The target is a PepSY domain-containing protein from Shewanella, and the sequence shown may be just one domain of it. The binding site lies near the end of this sequence, where strands and loops present hydrophobic side chains flanked by acidic ones.

Target sequence: MARWLIGLLLVSGSSFASQGLYSLLSTGNYPMPAEMMQQLEQQHEGVISEFEADIENGELIYEFKMIDPQAKTITEYEYRAIDGSLKEREVSRLKNDDKDELSGVLMLQQNGHSLSEMLTLVNQESSGYIVKAEVDNDLGISYIELEILDIDGKRQLAFDIENKQLLPLLKWD

Starting design, a 67-residue minibinder: MRRLTPEERYELQIYYIQIFSDMMREGRSLRELEEVYRRLAREATEEELEILDEVYDHFREKFRRRQ

The predicted pose of the binder on its target:
């Protein structure tokens, strides 16, 4: 099953990898992912639909996914968090498997909201580093699936985009 | 008699999601899920059952794949 053009390993769910990621995030002075999302949306057509912070070869990497509903494209960006430099950029076509994510993106776009805005709202209510965020739609709800990392490990949350409140988890692997 | 408002429908949807999501987190079996569904369905009005069935179908697939 095709997932990412970058082909990165998933880091979430590993206790050892989570400790390393937390250590980097808590001791470094890295750019804010939300600000980078805003910059990408100012410079390019589309809506940021996914974010992930991950370690690759000992380096903190920020990954962003941008969906352009009009062009029907996905652009995936990989940045080095230490200096905000672009490491990789790949463009692909939207597919049927992306329909629920696209629905959530359209909700954001139509209502003038952004993923970065939603993450700011989540952080007002939940402490820790948001290390993964994905826009989705299920059961008629447009929401963000989140992973938040603190000293005790990762936890998952879901956040309703329209109603701006936490949800029970809808996505189970 | 009275139909649910959109807000009431949303609140009920979240209520059913919470029940089944908690069962998933607790590692409950598909059989246990079916038993809880039957109890909820017995108490539901026709409008409530529409919402319950949609949520149940979503979680039943997740439970089945985990088993």
């Amino acid at each position: 099953m095709a997932r990412w053009l970058i082909g990165l390993l998933l880091v979430s769910g590993s206790s050892f990898a989570s400790q390393g990621l937390y250590s980097l995030l808590s001791t470094g002075n890295y750019p804010m992912p939300a600000e980078m999302m805003q910059q990408l949306e100012q410079q390019h057509e589309g809506v940021i639909s996914e974010f992930e912070a991950d370690i690759e070869n000992g380096e903190l990497i920020y990954e962003f996914k941008m969906i352009d509903p009009q062009a029907k494209t996905i652009t995936e960006y990989e940045y080095r968090a230490i200096d905000g430099s672009l490491k990789e950029r790949e463009v692909s076509r939207l597919k049927n498997d992306d329909k629920d994510e696209l629905s959530g993106v359209l909700m954001l776009q139509q209502n003038g909201h952004s993923l970065s805005e939603m993450l700011t709202l989540v952080n007002q209510e939940s402490s820790g580093y948001i290390v993964k965020a994905e826009v989705d739609n299920d059961l008629g709800i447009s929401y963000i699936e989140l992973e938040i990392l603190d000293i005790d490990g990762k936890r998952q949350l879901a956040f309703d985009i329209e109603n701006k409140q936490l949800l029970p988890l809808l996505k189970w692997d | 008699m009275r139909r649910l408002t959109p807000e009431e429908r949303y609140e009920l949807q979240i209520y059913y999601i919470q029940i089944f999501s908690d069962m998933m987190r607790e590692g409950r079996s598909l059989r246990e899920l079916e038993e809880v569904y039957r109890r909820l369905a017995r108490e539901a009005t026709e409008e409530e059952l529409e919402i319950l069935d949609e949520v149940y179908d979503h979680f039943r697939e997740k439970f089945r794949r985990r088993q």

The binder meets the site with helices 1 and 3. Each trial adds mutations to the best design so far, called the template. All structures and outcomes here are computed predictions about the interface, not measurements.

Q: Would Y10N+I14M hurt how the binder sticks to the target?

A: Yes, it is predicted to hurt badly. On helix 1 of the template, Y10 hydrogen-bonds to target D160 and Q165, while I14 rests on target P168. The variant has no reliable placement on the target. Asparagine may be too short to replace tyrosine, but either mutation could be responsible.

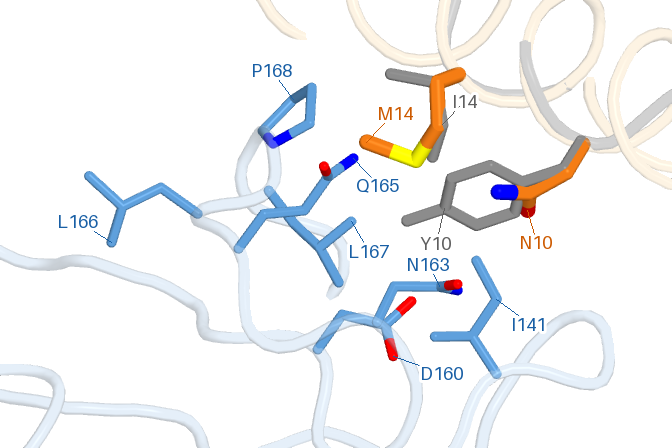
Y10N+I14M is overlaid on the template's pose near target D160, Q165 and P168, with old side chains gray, new ones orange and target residues blue. Each close-up shows one of several predicted models, with close polar atoms joined by dashes; the text counts only contacts that most of the models share.

Q: Would the I17L+V55L variant bind better or worse than the template?

A: Far worse, by prediction. Binder I17 nestles among target L139, P168 and L170, while V55 on helix 3 only grazes L139. Both replacements remain hydrophobic, yet no convincing complex forms, suggesting that side-chain shape matters here.

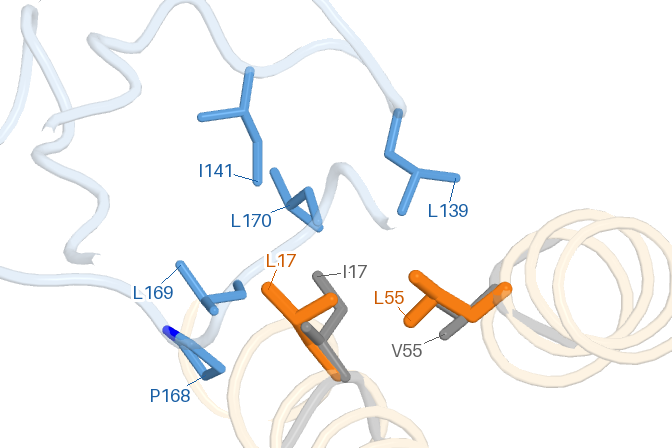
I17L+V55L is overlaid on the template's pose beside target L139, P168 and L170.

Q: Is binding lower or higher after E54D+K62L?

A: Neither; predicted binding is essentially the same. On helix 3, E54 originally touches target L139, and K62 brushes target L170 and W172. The variant docks differently, with D54 against target N57 and L62 against target G28, Y30 and I82. It therefore says little about the original site, and the template stays.

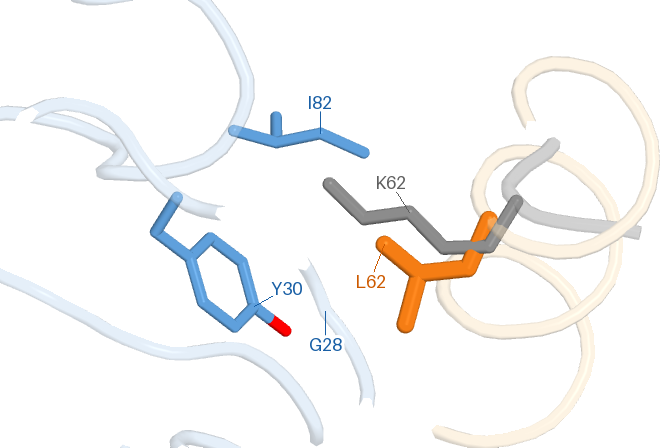
K62L appears near target G28, Y30 and I82, with the old binder overlaid on the new pose.

Q: Would Q13Y+S21Y weaken the binder's hold?

A: Yes, a large loss is predicted. On helix 1, Q13 and S21 hydrogen-bond to the target backbone at L139 and L169, respectively. Bulky tyrosines may not fit so close to the main chain, though the variant's placement is too uncertain to tell.

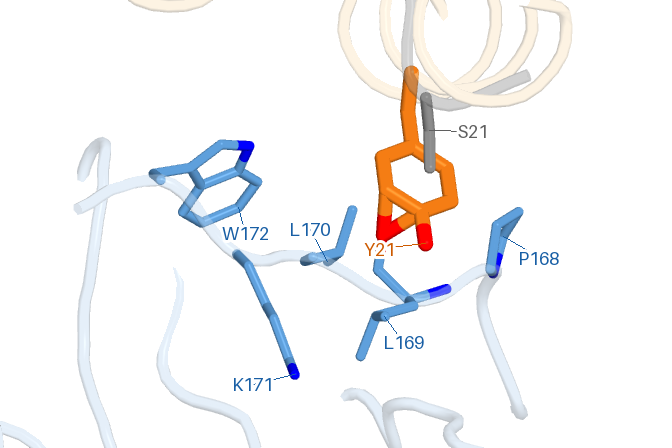
S21Y is shown with target P168, L169, L170 and W172.

Q: Would Y10K+H58N bind better or worse than the template?

A: It is expected to bind much worse, and no dependable pose emerges. Binder H58, on helix 3, lies against target D138 and L139 and hydrogen-bonds to the backbone of L170. Replacing both it and Y10 removes a ring from each contacting helix, probably costing packing.

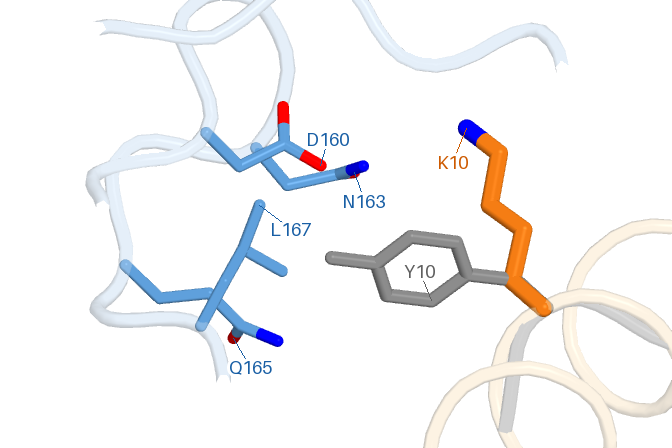
Y10K is overlaid on the template's pose near target D160, N163 and Q165.

Q: Is binding lower or higher after R25E+H58F?

A: Much higher, as modelled, and both mutations enter the template. Binder F58 gives up histidine's hydrogen bond but presses against target D138, L139 and L170, and neighboring binder F59 now reaches L170 too. On helix 1, E25 touches target W172 as arginine did. Phenylalanine plausibly suits the two leucines better, although the charge reversal at position 25 may also contribute.

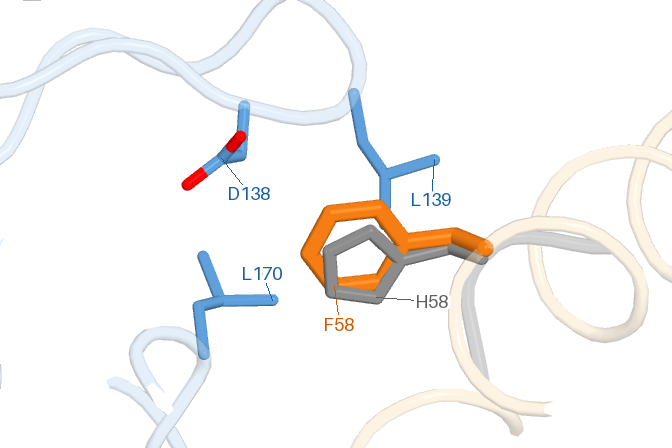
H58F is shown with target D138, L139 and L170.

Q: Would Y10R+F58D hurt how the binder sticks?

A: Yes, severely, according to the prediction, which finds no settled pose. Aspartate would put a negative charge beside target D138 and the leucines that binder F58 covers, a likely mismatch. The effect of exchanging binder Y10 for arginine cannot be separated out here.

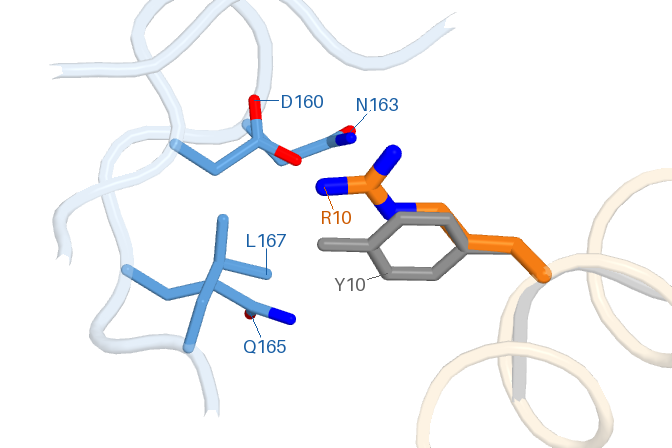
Y10R is overlaid on the template's pose near target D160, N163 and Q165.

Q: Would M24Q+F58R bind better or worse than the template?

A: Far worse is the prediction. Binder M24, on helix 1, leans on target W172, and F58 covers target L139 and L170. Making both positions polar probably weakens these hydrophobic contacts, but there is no trustworthy complex to inspect.

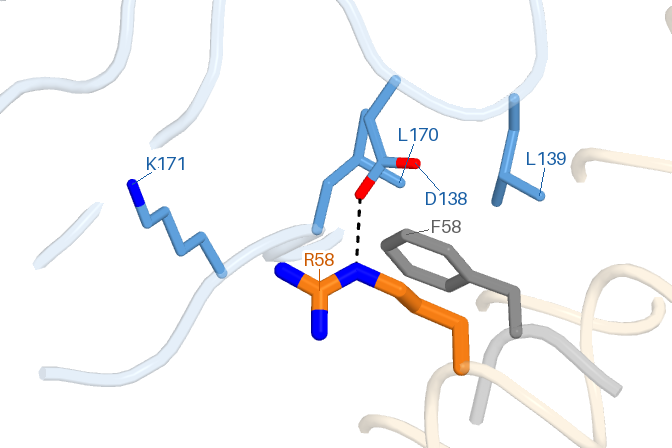
F58R is shown with target D138, L139, L170 and K171.

Q: Is binding lower or higher after E25V+E54L?

A: Computed binding is much lower. Binder V25 only skims target W172, which E25 lay against, and binder S21 loses a hydrogen bond it makes to W172 in the template. Binder L54 keeps the contact with target L139, and F59 gains one with W172. The losses around the tryptophan may outweigh that gain, though neither mutation is tested alone.

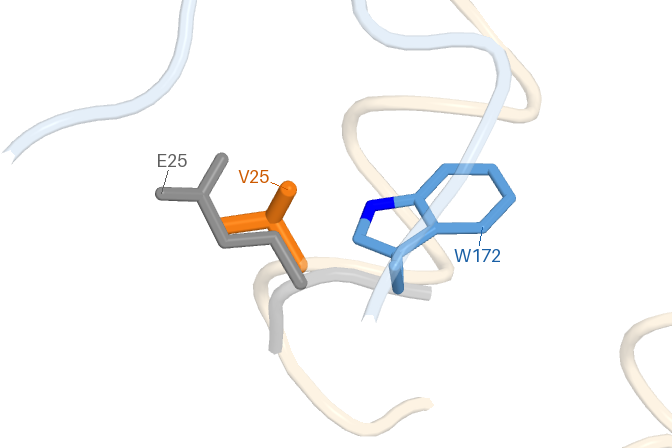
E25V is shown with target W172.

Q: Would Y10R+Q13K hurt the binder's grip?

A: No, it is actually predicted to help, and both mutations join the template. Binder R10 trades tyrosine's hydrogen bonds for salt bridges with target D160 and E162. Binder K13 preserves the hydrogen bond to the target's L139 backbone and the contact with I141, while binder I14 gains target L167. Charge pairing is a plausible reason, though the credit may be shared. This also suggests that F58D was the trouble in Y10R+F58D.

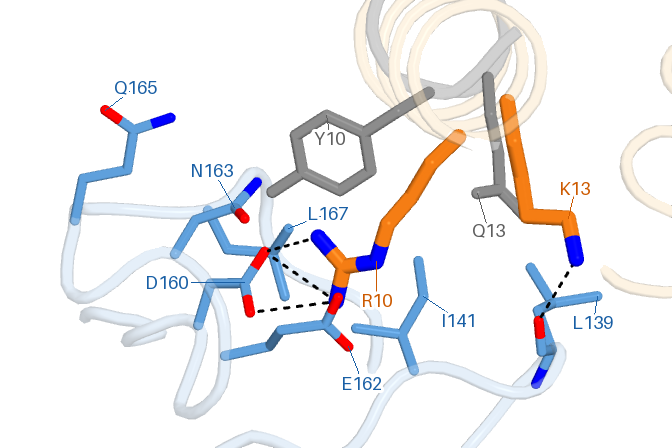
Y10R+Q13K is shown with target L139, I141, D160 and E162.

Q: Would M24E+F58M bind better or worse than the template?

A: Much worse in the prediction, with no clear docking position. Glutamate brings charge to where binder M24 meets target W172. Methionine at position 58 is still hydrophobic, but may cover target L139 and L170 less well than a flat ring.

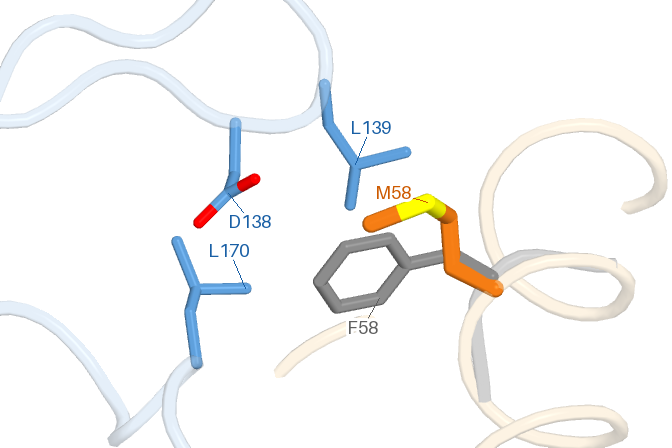
F58M is overlaid on the template's pose beside target D138, L139 and L170.

Q: Is binding lower or higher after V55S+K62A?

A: Lower, as predicted. In the current template, K62 lies along target W172 and forms a salt bridge with D173, and alanine keeps neither contact. Binder S55, like valine, hardly reaches target L139. Losing the lysine seems the likelier cause, despite added packing of binder S21 and F59 against W172.

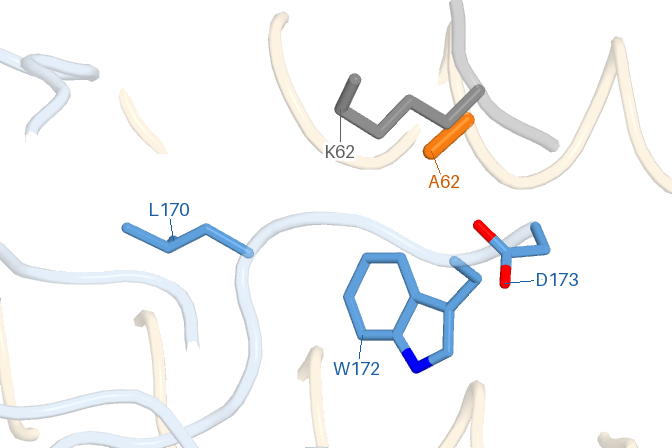
K62A is shown with target L170, W172 and D173.

Q: Would Q18L+E54I hurt how the binder sticks?

A: Yes, it is expected to hurt greatly. Binder Q18, on helix 1, touches target P168, and E54 touches target L139. Greasier side chains might seem suited to these partners, yet the variant cannot be placed reliably. The contacts do not explain why.

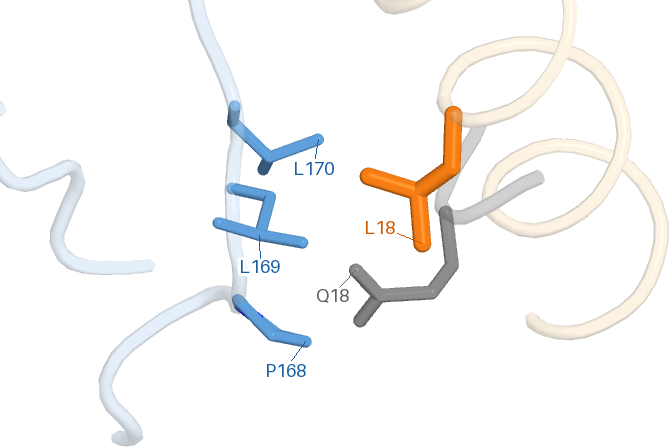
Q18L is shown with target P168, L169 and L170.

Q: Would S21M+V55I bind better or worse than the template?

A: Far worse, as computed, with no credible pose. Binder S21 hydrogen-bonds to target W172 and the backbone of L169. Methionine is larger and lacks the hydroxyl, making it a likelier culprit than the modest change at peripheral position 55.

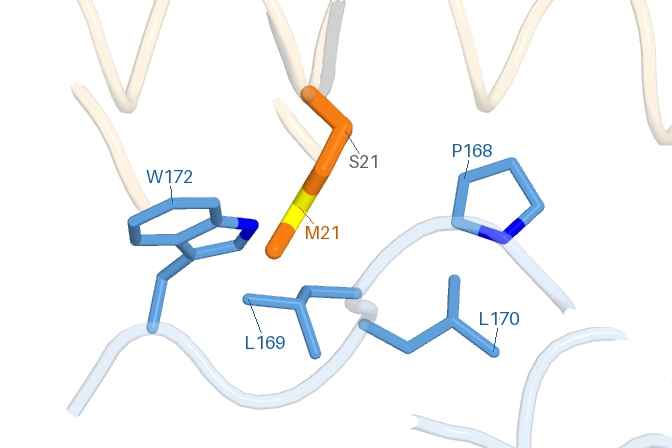
S21M is overlaid on the template's pose near target L169 and W172.

Q: Is binding lower or higher after I17M+K62R?

A: Predicted binding is much lower, and the binder shifts. Its M17 leaves target P168 and L170, lying instead against D138, L139 and I141, while R62 holds no lasting contact. Binder S21 also loses its bond to the target backbone. Even chemically similar replacements can apparently upset this fit.

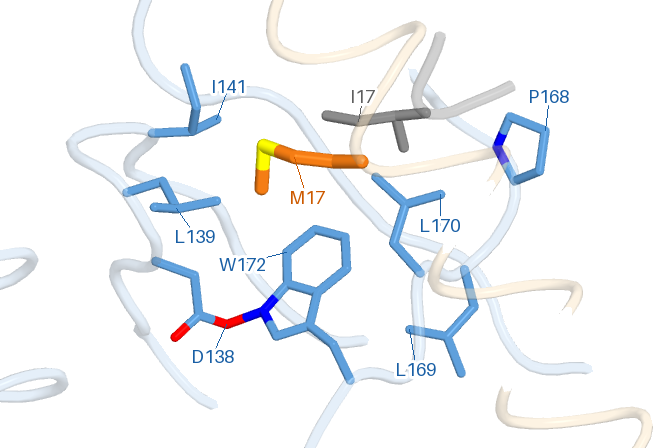
I17M is shown with target D138, L139, I141, P168 and L170.

Q: Would Q18F+M24V weaken the binder's hold?

A: Yes, the modelled loss is large. Binder F18 and V24 still meet target P168 and W172, respectively, but the pose moves. Binder I14 loses P168, E25 loses W172, and S21 loses its bond to the L169 backbone. The altered side-chain sizes may displace helix 1.

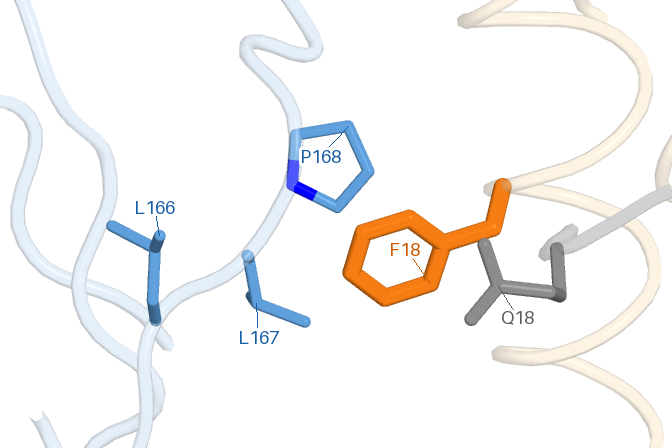
Q18F is shown with target L166, L167 and P168.

Q: Would R10A+K62N bind better or worse than the template?

A: Far worse, by prediction. Neither new side chain keeps a stable contact, so the salt bridges to target D160, E162 and D173 disappear. The binder shifts, and its I14 leaves target L167 and P168, suggesting that the charge pairs help position the hydrophobic contacts.

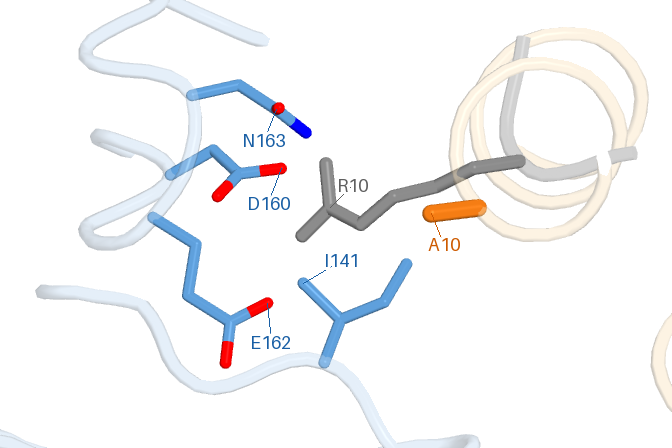
R10A is shown with target I141, D160, E162 and N163.

The best design overall carries Y10R+Q13K+R25E+H58F and is predicted to bind far better than the start, with a confidently modelled interface.

Its sequence: MRRLTPEERRELKIYYIQIFSDMMEEGRSLRELEEVYRRLAREATEEELEILDEVYDFFREKFRRRQ

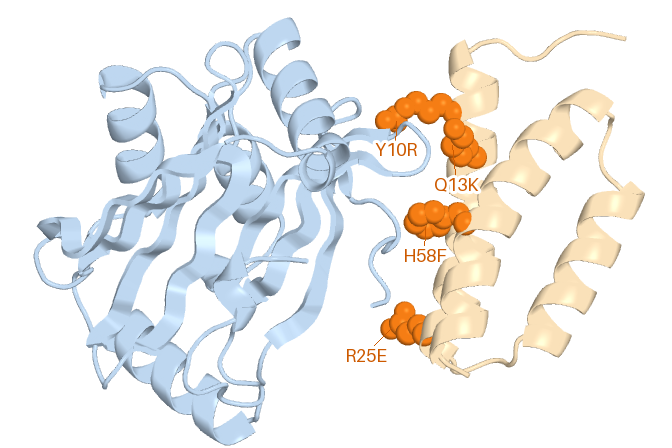
The whole final complex shows the target in pale blue and the binder in pale orange, with the side chains changed by Y10R+Q13K+R25E+H58F as orange spheres.

Against this target, the predictions favor a closely fitted hydrophobic center: binder I14, I17, F58 and F59 over target L139, L167, P168 and L170, with binder M24 and E25 against target W172. Around it they favor long, positive side chains, with binder R10 pairing with target D160 and E162, and binder K62 with target D173. Hydrogen bonds to the target backbone come from binder K13 and the small S21.

Because the mutations come in pairs, advice on single positions is an inference. The predictions argue against bulk at binder position 21, charge at 58, polar replacements at 24, and short side chains at 10 or 62. They also discourage reshaping I17, or making Q18 and E54 hydrophobic merely because their target partners are.